Nanobody design against a YafO family toxin

Charged, polar and aromatic groups lie side by side on the helices and loops of this site on a Stutzerimonas YafO family toxin, part of a type II toxin-antitoxin system. A binder has to cover the nonpolar surfaces while replacing the hydrogen bonds that buried polar groups would otherwise make with water. All structures and outcomes here were computed, and none was confirmed by experiment.

Target: MPAVVISRSLRAALTDEPAKDLAAEFRDYKSGALSFGGTFGRDKRFSWPSEAVSHELWHVHLEDEAAIPTWDRLTANFHLRNYTQDNYTSDTMLVYGRLWAAYKAPFLLHSILSPNGHAMMEDGTGMRALAYEYCAEVDAYRREMPGGGWILVE

Starting nanobody: EVQLQESGGGLVQAGGSLRLSCAASGRTLSFYPMGWFRQAPGKEREFVAEIGRRGLSAYYADSVKGRFTISRDNAKNTVYLQMNSLKPEDTAVYYCAAFVPQGPGADYWGQGTQVTVSS

Folding the sequences together gives this model.
């Protein structure tokens, strides 16, 4: 199962314990131990700008305060089993990618787009800067190796 | 993984009430939608009630609507089924379940608790 690494910028934004919790939940979500509809909802690769696409960045919607009633209702109706992950939308997104181009490569959780995640994704200048910061984080991780002060959950 | 244990079953007269509890260990229930199911001898397991992971929405089988109430207390890692106006037809083994709605993981089930309603 791939490890999950928290970027330095995300760690600074969340502080250590919330960051570790998010990484553990994300690992469990990607492994299938936890399904979507809890913390994580709609999960898509960026289709633009080109910098986010070329670095294979993804965004997954997070259950924010506004999303709670809808997501709770969708999960409470499991006897129909007729809902899809794409219906779990919010205006708070976690941006992430893999540390290198391989299926088993560790994930790097980079940043949270909040509270206006959709508007932030439409800001081309902001998204290009975010993609460059992501690359710098990947490079820093590769130089410093795991355990060099990085939050990593296996 | 989640381990579920039901309790609170027993023998009760028709018209009476019981409250079932489902305690979890291993992982917090706040991650899971929860449900109650029941199975009478010689019959298939049937849906009774379900509740979203935060306890804001609940759904019931028509046969129990208005008589049964599902609730959860995530701080106590427990789900409840309050059963009022019990009928002999409610006699069954009651199971709680924690669901992984669309993942490759398996749903988690308890071992069950017997409810018997005498006429």
């Amino acid at each position: 199962m791939p490890a999950v690494v928290i970027s330095r910028s995300l760690r600074a934004a969340l502080t250590d314990e919330p960051a570790k919790d998010l990484a553990a939940e994300f690992r469990d979500y990607k492994s299938g131990a936890l399904s979507f509809g809890g913390t994580f909802g709609r999960d898509k690769r960026f289709s633009w700008p080109s910098e986010a696409v070329s670095h294979e960045l993804w965004h997954v919607h997070l259950e924010d305060e506004a999303a709670i009633p809808t997501w709770d209702r969708l999960t409470a109706n499991f006897h129909l089993r007729n809902y899809t992950q794409d219906n779990y939308t919010s205006d708070t997104m976690l941006v992430y990618g893999r540390l290198w181009a391989a299926y088993k490569a560790p994930f790097l959780l980079h940043s949270i787009l909040s509270p206006n995640g959709h508007a932030m994704m439409e800001d081309g200048t902001g998204m290009r800067a975010l993609a460059y910061e992501y690359c710098a984080e990947v490079d820093a991780y590769r130089r410093e190796m795991p355990g060099g002060g990085w939050i990593l959950v296996e | 993984e989640v381990q579920l244990q039901e309790s609170g079953g027993g023998l009760v007269q028709a018209g009476g009430s019981l409250r079932l509890s489902c305690a979890a260990s291993g992982r917090t229930l706040s991650f899971y939608p929860m449900g109650w199911f029941r199975q009478a001898p010689g019959k298939e397991r049937e849906f009774v009630a379900e509740i979203g992971r935060r306890g804001l929405s609940a759904y019931y089988a028509d046969s129990v609507k208005g008589r049964f109430t599902i609730s959860r207390d995530n701080a106590k890692n427990t789900v409840y089924l309050q059963m009022n106006s019990l009928k002999p037809e409610d006699t069954a083994v009651y199971y709680c379940a924690a669901f992984v709605p669309q993942g490759p993981g398996a749903d988690y089930w308890g071992q069950g608790t017997q409810v018997t309603v005498s006429s």

Residues are numbered sequentially along each chain, not by an antibody scheme, and mutations always refer to the binder. The starting design had no reliable predicted placement on the toxin. Each trial modified the incumbent, the best design up to that point.

Trial 1. P33G+L56I gave a better predicted binder and became the incumbent. The nanobody now had a defined position. In CDR2, I56 lay against target D72 and hydrogen-bonded to it through its backbone, while G33 in CDR1 grazed target T75 and F78. Removing the proline ring may have made room, and the branched isoleucine may have steadied CDR2, but their effects could not be separated.

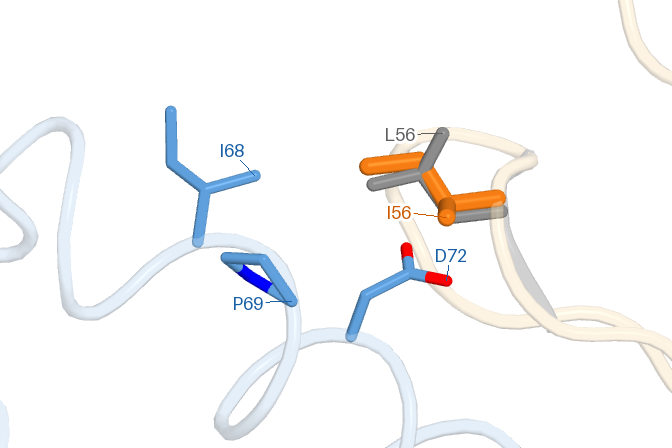
L56I near target I68, P69 and D72, with the old side chain gray, the new one orange and target residues blue. These views use one predicted model apiece and draw its polar contacts as dashes; some don't hold up in repeat predictions, and the text doesn't count them.

Trial 2. R53M+V100N+Q102Y was expected to hurt binding greatly. R53 in CDR2 had formed a salt bridge with target E63 and hydrogen bonds to the backbone of target G37 and G38, which methionine could not reproduce. In CDR3, V100 had rested on target S35, and Q102 had hydrogen-bonded to that serine while lying against target F36. The variant could not be placed reliably, and changes in either loop might have been responsible.

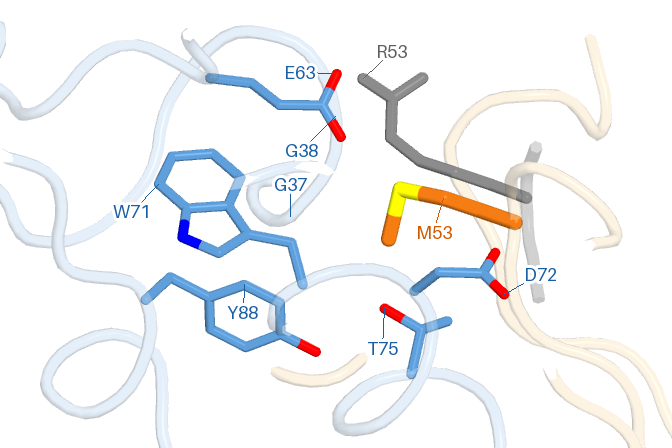
R53M with target G37, G38, E63, D72 and T75.

Trial 3. R54H+G55R produced a far poorer predicted binder. In CDR2, R54 had paired with target E63 and leaned on target I68, and the backbones of both R54 and G55 had hydrogen-bonded to target D72. No dependable complex remained. Histidine is shorter than arginine and mostly neutral, so it probably could not keep the salt bridge, while a side chain at 55 may have distorted the loop.

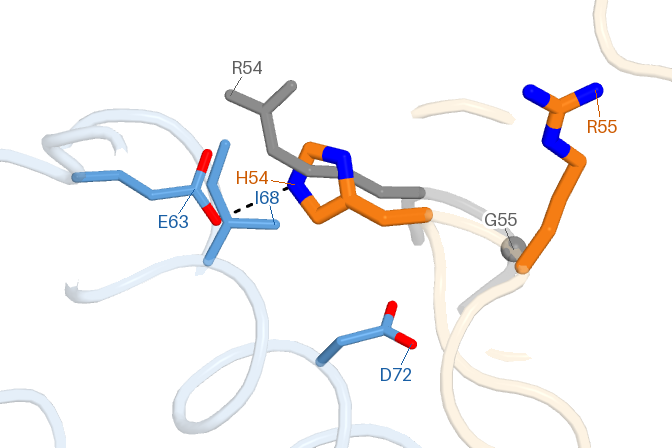
R54H and G55R with target E63, I68 and D72.

Trial 4. G55T+D107E was also expected to hurt severely. D107 in CDR3 had no persistent target contact at this stage, whereas the G55 backbone had bonded to target D72. Glycine can adopt backbone angles that branched threonine strongly resists, which could explain why the binding arrangement became uncertain. An indirect effect of the longer E107 remained possible.

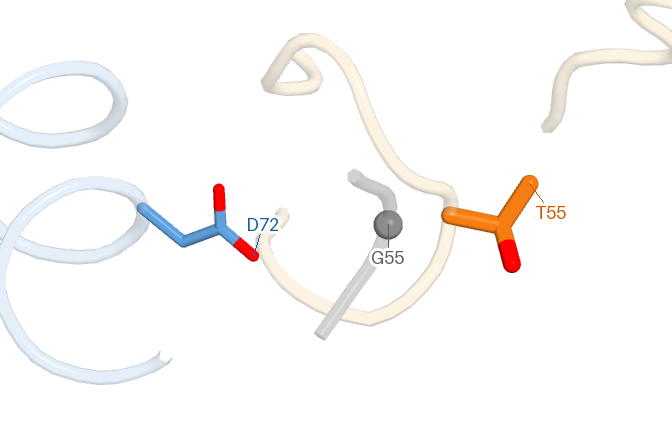
G55T beside target D72.

Trial 5. With G35Y+R53T+V100A, predicted binding fell sharply. Threonine was too short and neutral to replace the salt bridge from R53 to target E63, and alanine offered less surface than V100 had presented to target S35. Binder G35, at the end of CDR1, had made no lasting contact, but tyrosine there added considerable bulk. Any of these changes could have cost the design its defined position.

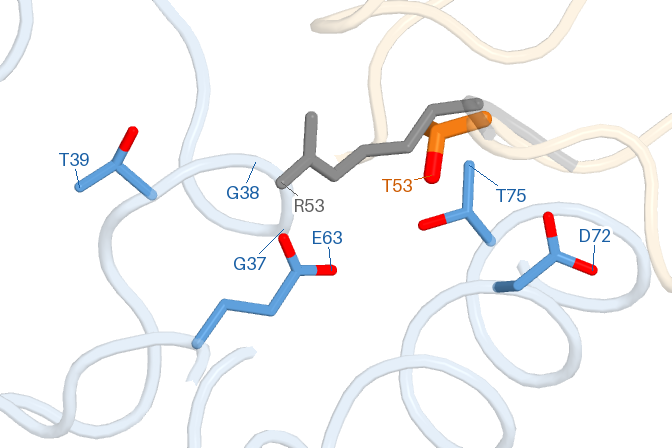
R53T with target G37, G38, E63, D72 and T75.

Trial 6. F31Y+G33R+G52S made a much poorer predicted binder, with no trustworthy placement. F31 in CDR1 had lain against target E25 and L34. G33 had skimmed target T75 and F78, and G52 in CDR2 had skimmed target D72, T75 and A76. Even light contact from a glycine puts the backbone near the target, so the new side chains may have lacked room. The hydroxyl added at 31 was not tested alone.

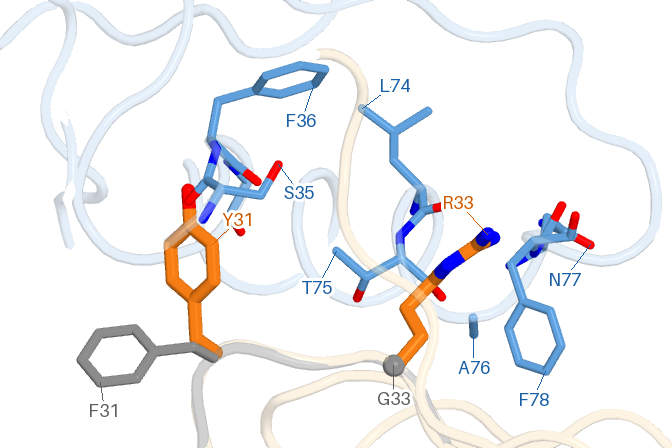
F31Y and G33R, laid onto the earlier design's pose, with target S35, F36, T75 and F78.

Trial 7. R54Y+S57F was expected to weaken binding greatly. Tyrosine removed the charge that R54 had offered target E63. S57 in CDR2 had touched target R73 and hydrogen-bonded to target D72 through both backbone and side chain, and phenylalanine replaced its hydroxyl with a large ring. The complex became ill-defined, plausibly because aromatic groups were poor partners for these carboxylates.

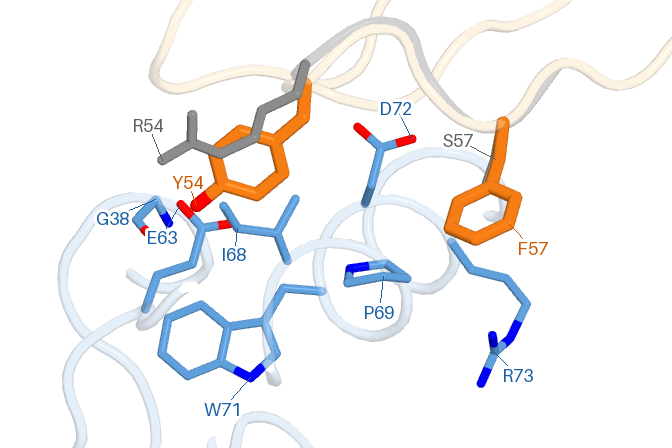
R54Y and S57F, laid onto the earlier design's pose, with target E63, I68, D72 and R73.

Trial 8. G55P+Y59S yielded a far poorer predicted binder that had no settled position. Proline lacks an amide hydrogen, so it could not donate a backbone hydrogen bond to target D72 in place of G55. Serine removed the CDR2 ring that had covered target A76 and N77. Either loss could account for the result.

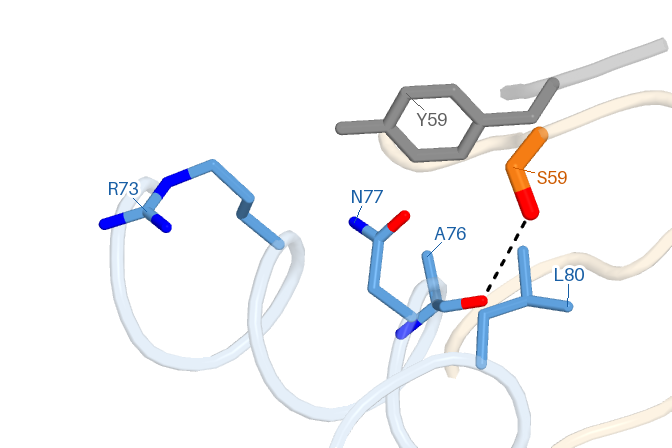
Y59S with target R73, A76 and N77.

Trial 9. E50Q+G52L+Y59F was expected to hurt substantially, and no reliable complex emerged. E50 in CDR2 had nestled against target A76 through H79, hydrogen-bonding to the F78 backbone and to H79. Glutamine kept its size but lost the charge and turned an acceptor into a donor. Leucine may have crowded the close approach of G52 to the target helix. Phenylalanine retained the ring that had met target A76 and N77, making it the least obvious cause.

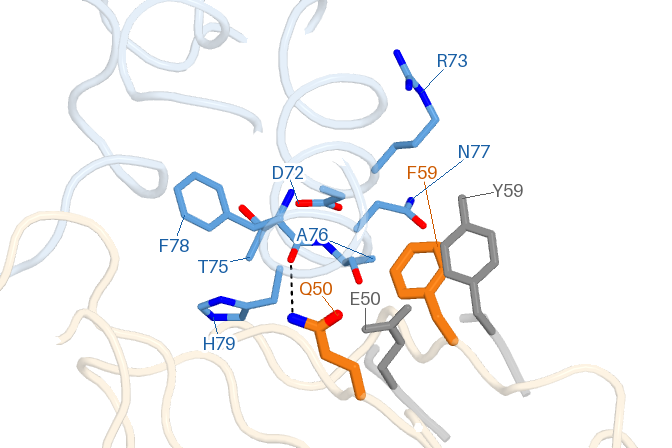
E50Q and Y59F with target R73, A76, N77, F78 and H79.

Trial 10. R27K+R53P was expected to help, and both mutations were carried forward. K27 in CDR1 gave up the contact and hydrogen bond that arginine had made with target A33. P53 abandoned the arginine's polar network, including the salt bridge to target E63, and sat against target D72 and T75. Binder R54 gained contact with target D72, binder P101 met target T75, and the binder Q102 backbone bonded to target S35. Arginine at 53 was therefore dispensable. Proline may have held CDR2 in a favorable shape, something methionine and threonine would not enforce.

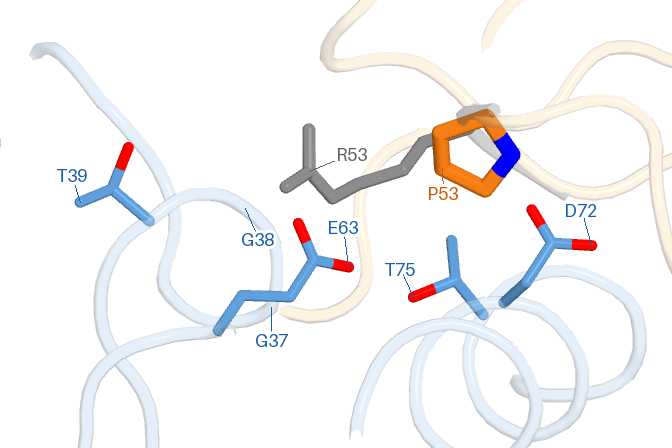
R53P with target G37, G38, E63, D72 and T75.

Trial 11. S30G+Y59F+F99H gave a better predicted binder and replaced the incumbent. F99 in CDR3 had only brushed target T75, A76 and H79, whereas H99 fitted against target F78, R81 and Y83 and hydrogen-bonded to the latter two. A ring with polar nitrogens seemed well suited to that mixed patch, although its effect was not isolated. F59 added target R73 to its contacts, and G30 in CDR1 lightly touched target L34 and S35. Framework F37 of the binder reached target F78 and H79. The gain came despite R54 losing its packing against target D72, G55 its hydrogen bond to that residue, and V100 its close fit on target S35.

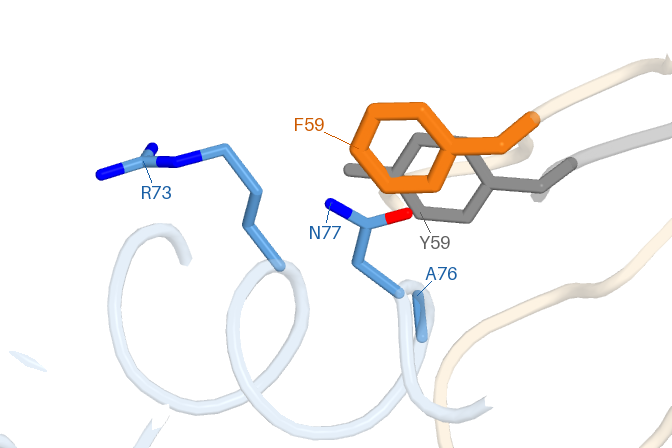
Y59F with target R73, A76 and N77.

Trial 12. G55W+F59Y was expected to be very damaging, and left the nanobody's position unresolved. F59 had covered target R73, A76 and N77, but tyrosine had occupied that position in earlier incumbents. Suspicion thus fell more on tryptophan. Although G55 now only grazed target D72, every replacement for it had accompanied a large predicted loss, suggesting that the loop's shape depended on glycine.

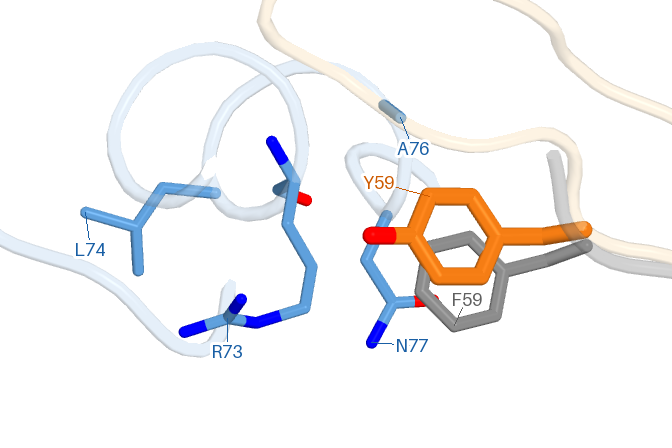
F59Y, laid onto the earlier design's pose, with target R73, A76 and N77.

Trial 13. F31L+Y32P+V100Y was expected to improve binding and became the incumbent. In CDR1, F31 had rested on target G38 and Y32 had brushed target T75, but neither replacement kept a regular contact. Y100 lay firmly on target S35, which valine had only skimmed. Binder L29 also gained backbone hydrogen bonds to the main chain and side chain of that serine. The CDR1 mutations may have reshaped their loop to allow this, so tyrosine could not be given sole credit.

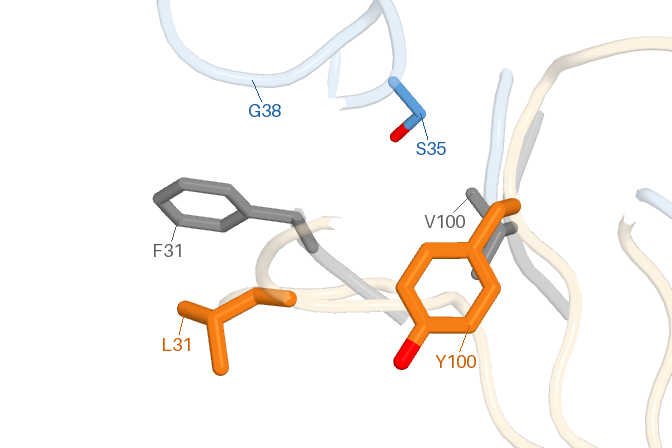
F31L and V100Y with target S35 and G38.

Trial 14. L29G+G35S was a far poorer predicted binder, with no credible placement. L29 had lain against target A33 while its backbone bonded to target S35. Glycine could in principle keep those bonds, but it removed the nonpolar side chain and probably loosened CDR1. Binder G35 had just touched target F78, where even serine may have been a tight fit.

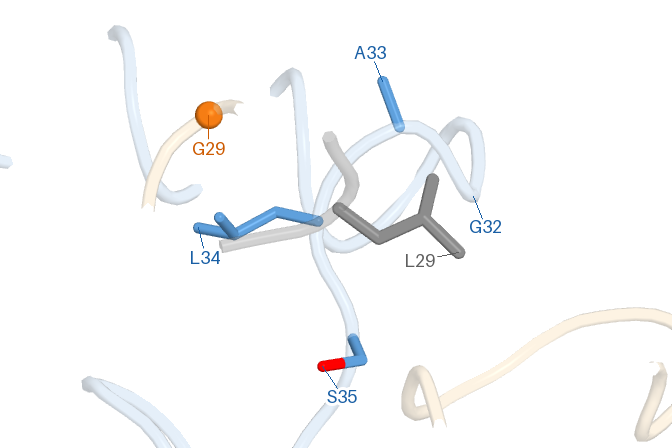
L29G, laid onto the earlier design's pose, with target G32, A33, L34 and S35.

Trial 15. G33R+Y100E was expected to hurt badly, and the modelled complex again lost definition. Arginine introduced bulk where G33 had closely approached target T75 and F78, as in trial 6. Glutamate exchanged the ring on target S35 for a charge that would be costly to bury. Both were plausible causes.

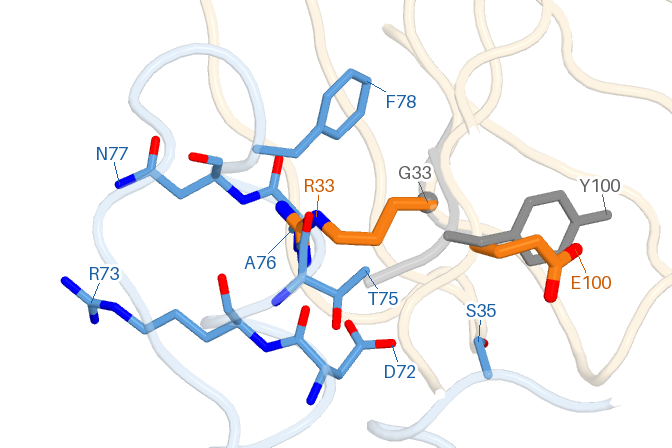
G33R and Y100E, laid onto the earlier design's pose, with target S35, T75 and F78.

Trial 16. Y100N+P101Y gave a much poorer predicted binder, although it still had a defined position. N100 only grazed target S35. P101 had fitted against target F36, T75 and Y83, while Y101 lost Y83, reached target S35 and G37, and hydrogen-bonded to target T75. Binder G105 gained a backbone bond to target F78, but binder L29 lost its hydrogen bonds to target S35 and binder Q102 no longer rested on it. The new contacts apparently did not repay the weakened hold on that loop.

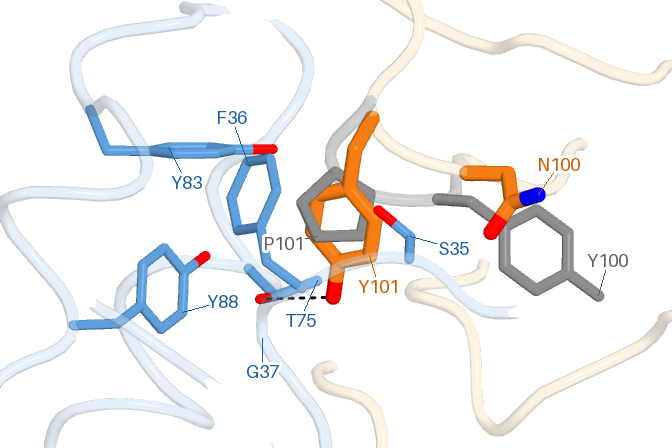
Y100N and P101Y with target S35, F36, G37, T75 and Y83.

The best design was the incumbent from trial 13, which carried R27K+S30G+F31L+Y32P+P33G+R53P+L56I+Y59F+F99H+V100Y. It was a far better predicted binder than the start, and its interface was modelled with confidence.

Final nanobody: EVQLQESGGGLVQAGGSLRLSCAASGKTLGLPGMGWFRQAPGKEREFVAEIGPRGISAFYADSVKGRFTISRDNAKNTVYLQMNSLKPEDTAVYYCAAHYPQGPGADYWGQGTQVTVSS

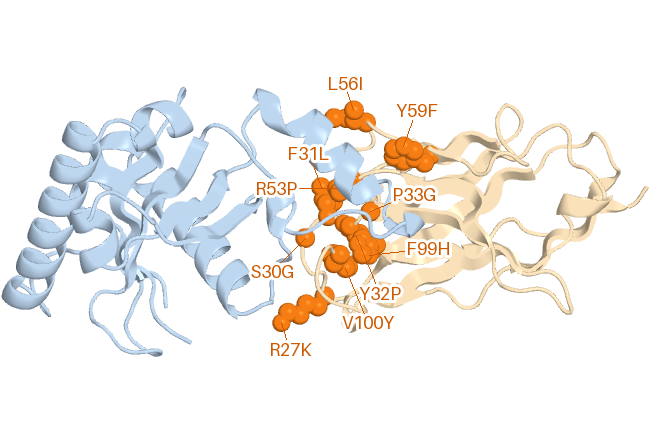
The final complex, with the target pale blue, the binder pale orange and side chains that differ from the start as orange spheres.

The predictions favored a CDR2 shaped around target D72, with proline at 53, glycine at 55, and the backbones of R54, I56 and S57 hydrogen-bonding to the carboxylate. Beside it, they favored a long positive side chain at binder 54 for target E63 and a ring at 59 over target R73, A76 and N77. Target F78 and H79 were met by the acidic binder E50 and the framework aromatics F37 and F47. Target R81 and Y83 suited the polar ring of binder H99, with binder D107 forming a salt bridge to R81. The target loop from A33 to F36 was held by the side chain and backbone of binder L29, the rings of Y100 and P101, and the hydrogen-bonding Q102.

The predictions argued against adding side chains at binder glycines 33, 35, 52 and 55, removing the charge at 50 or 54, shrinking 29, 59 or 100, and placing bulky rings at 57 or 101. Because every trial combined mutations, these preferences remain inferences about the individual positions.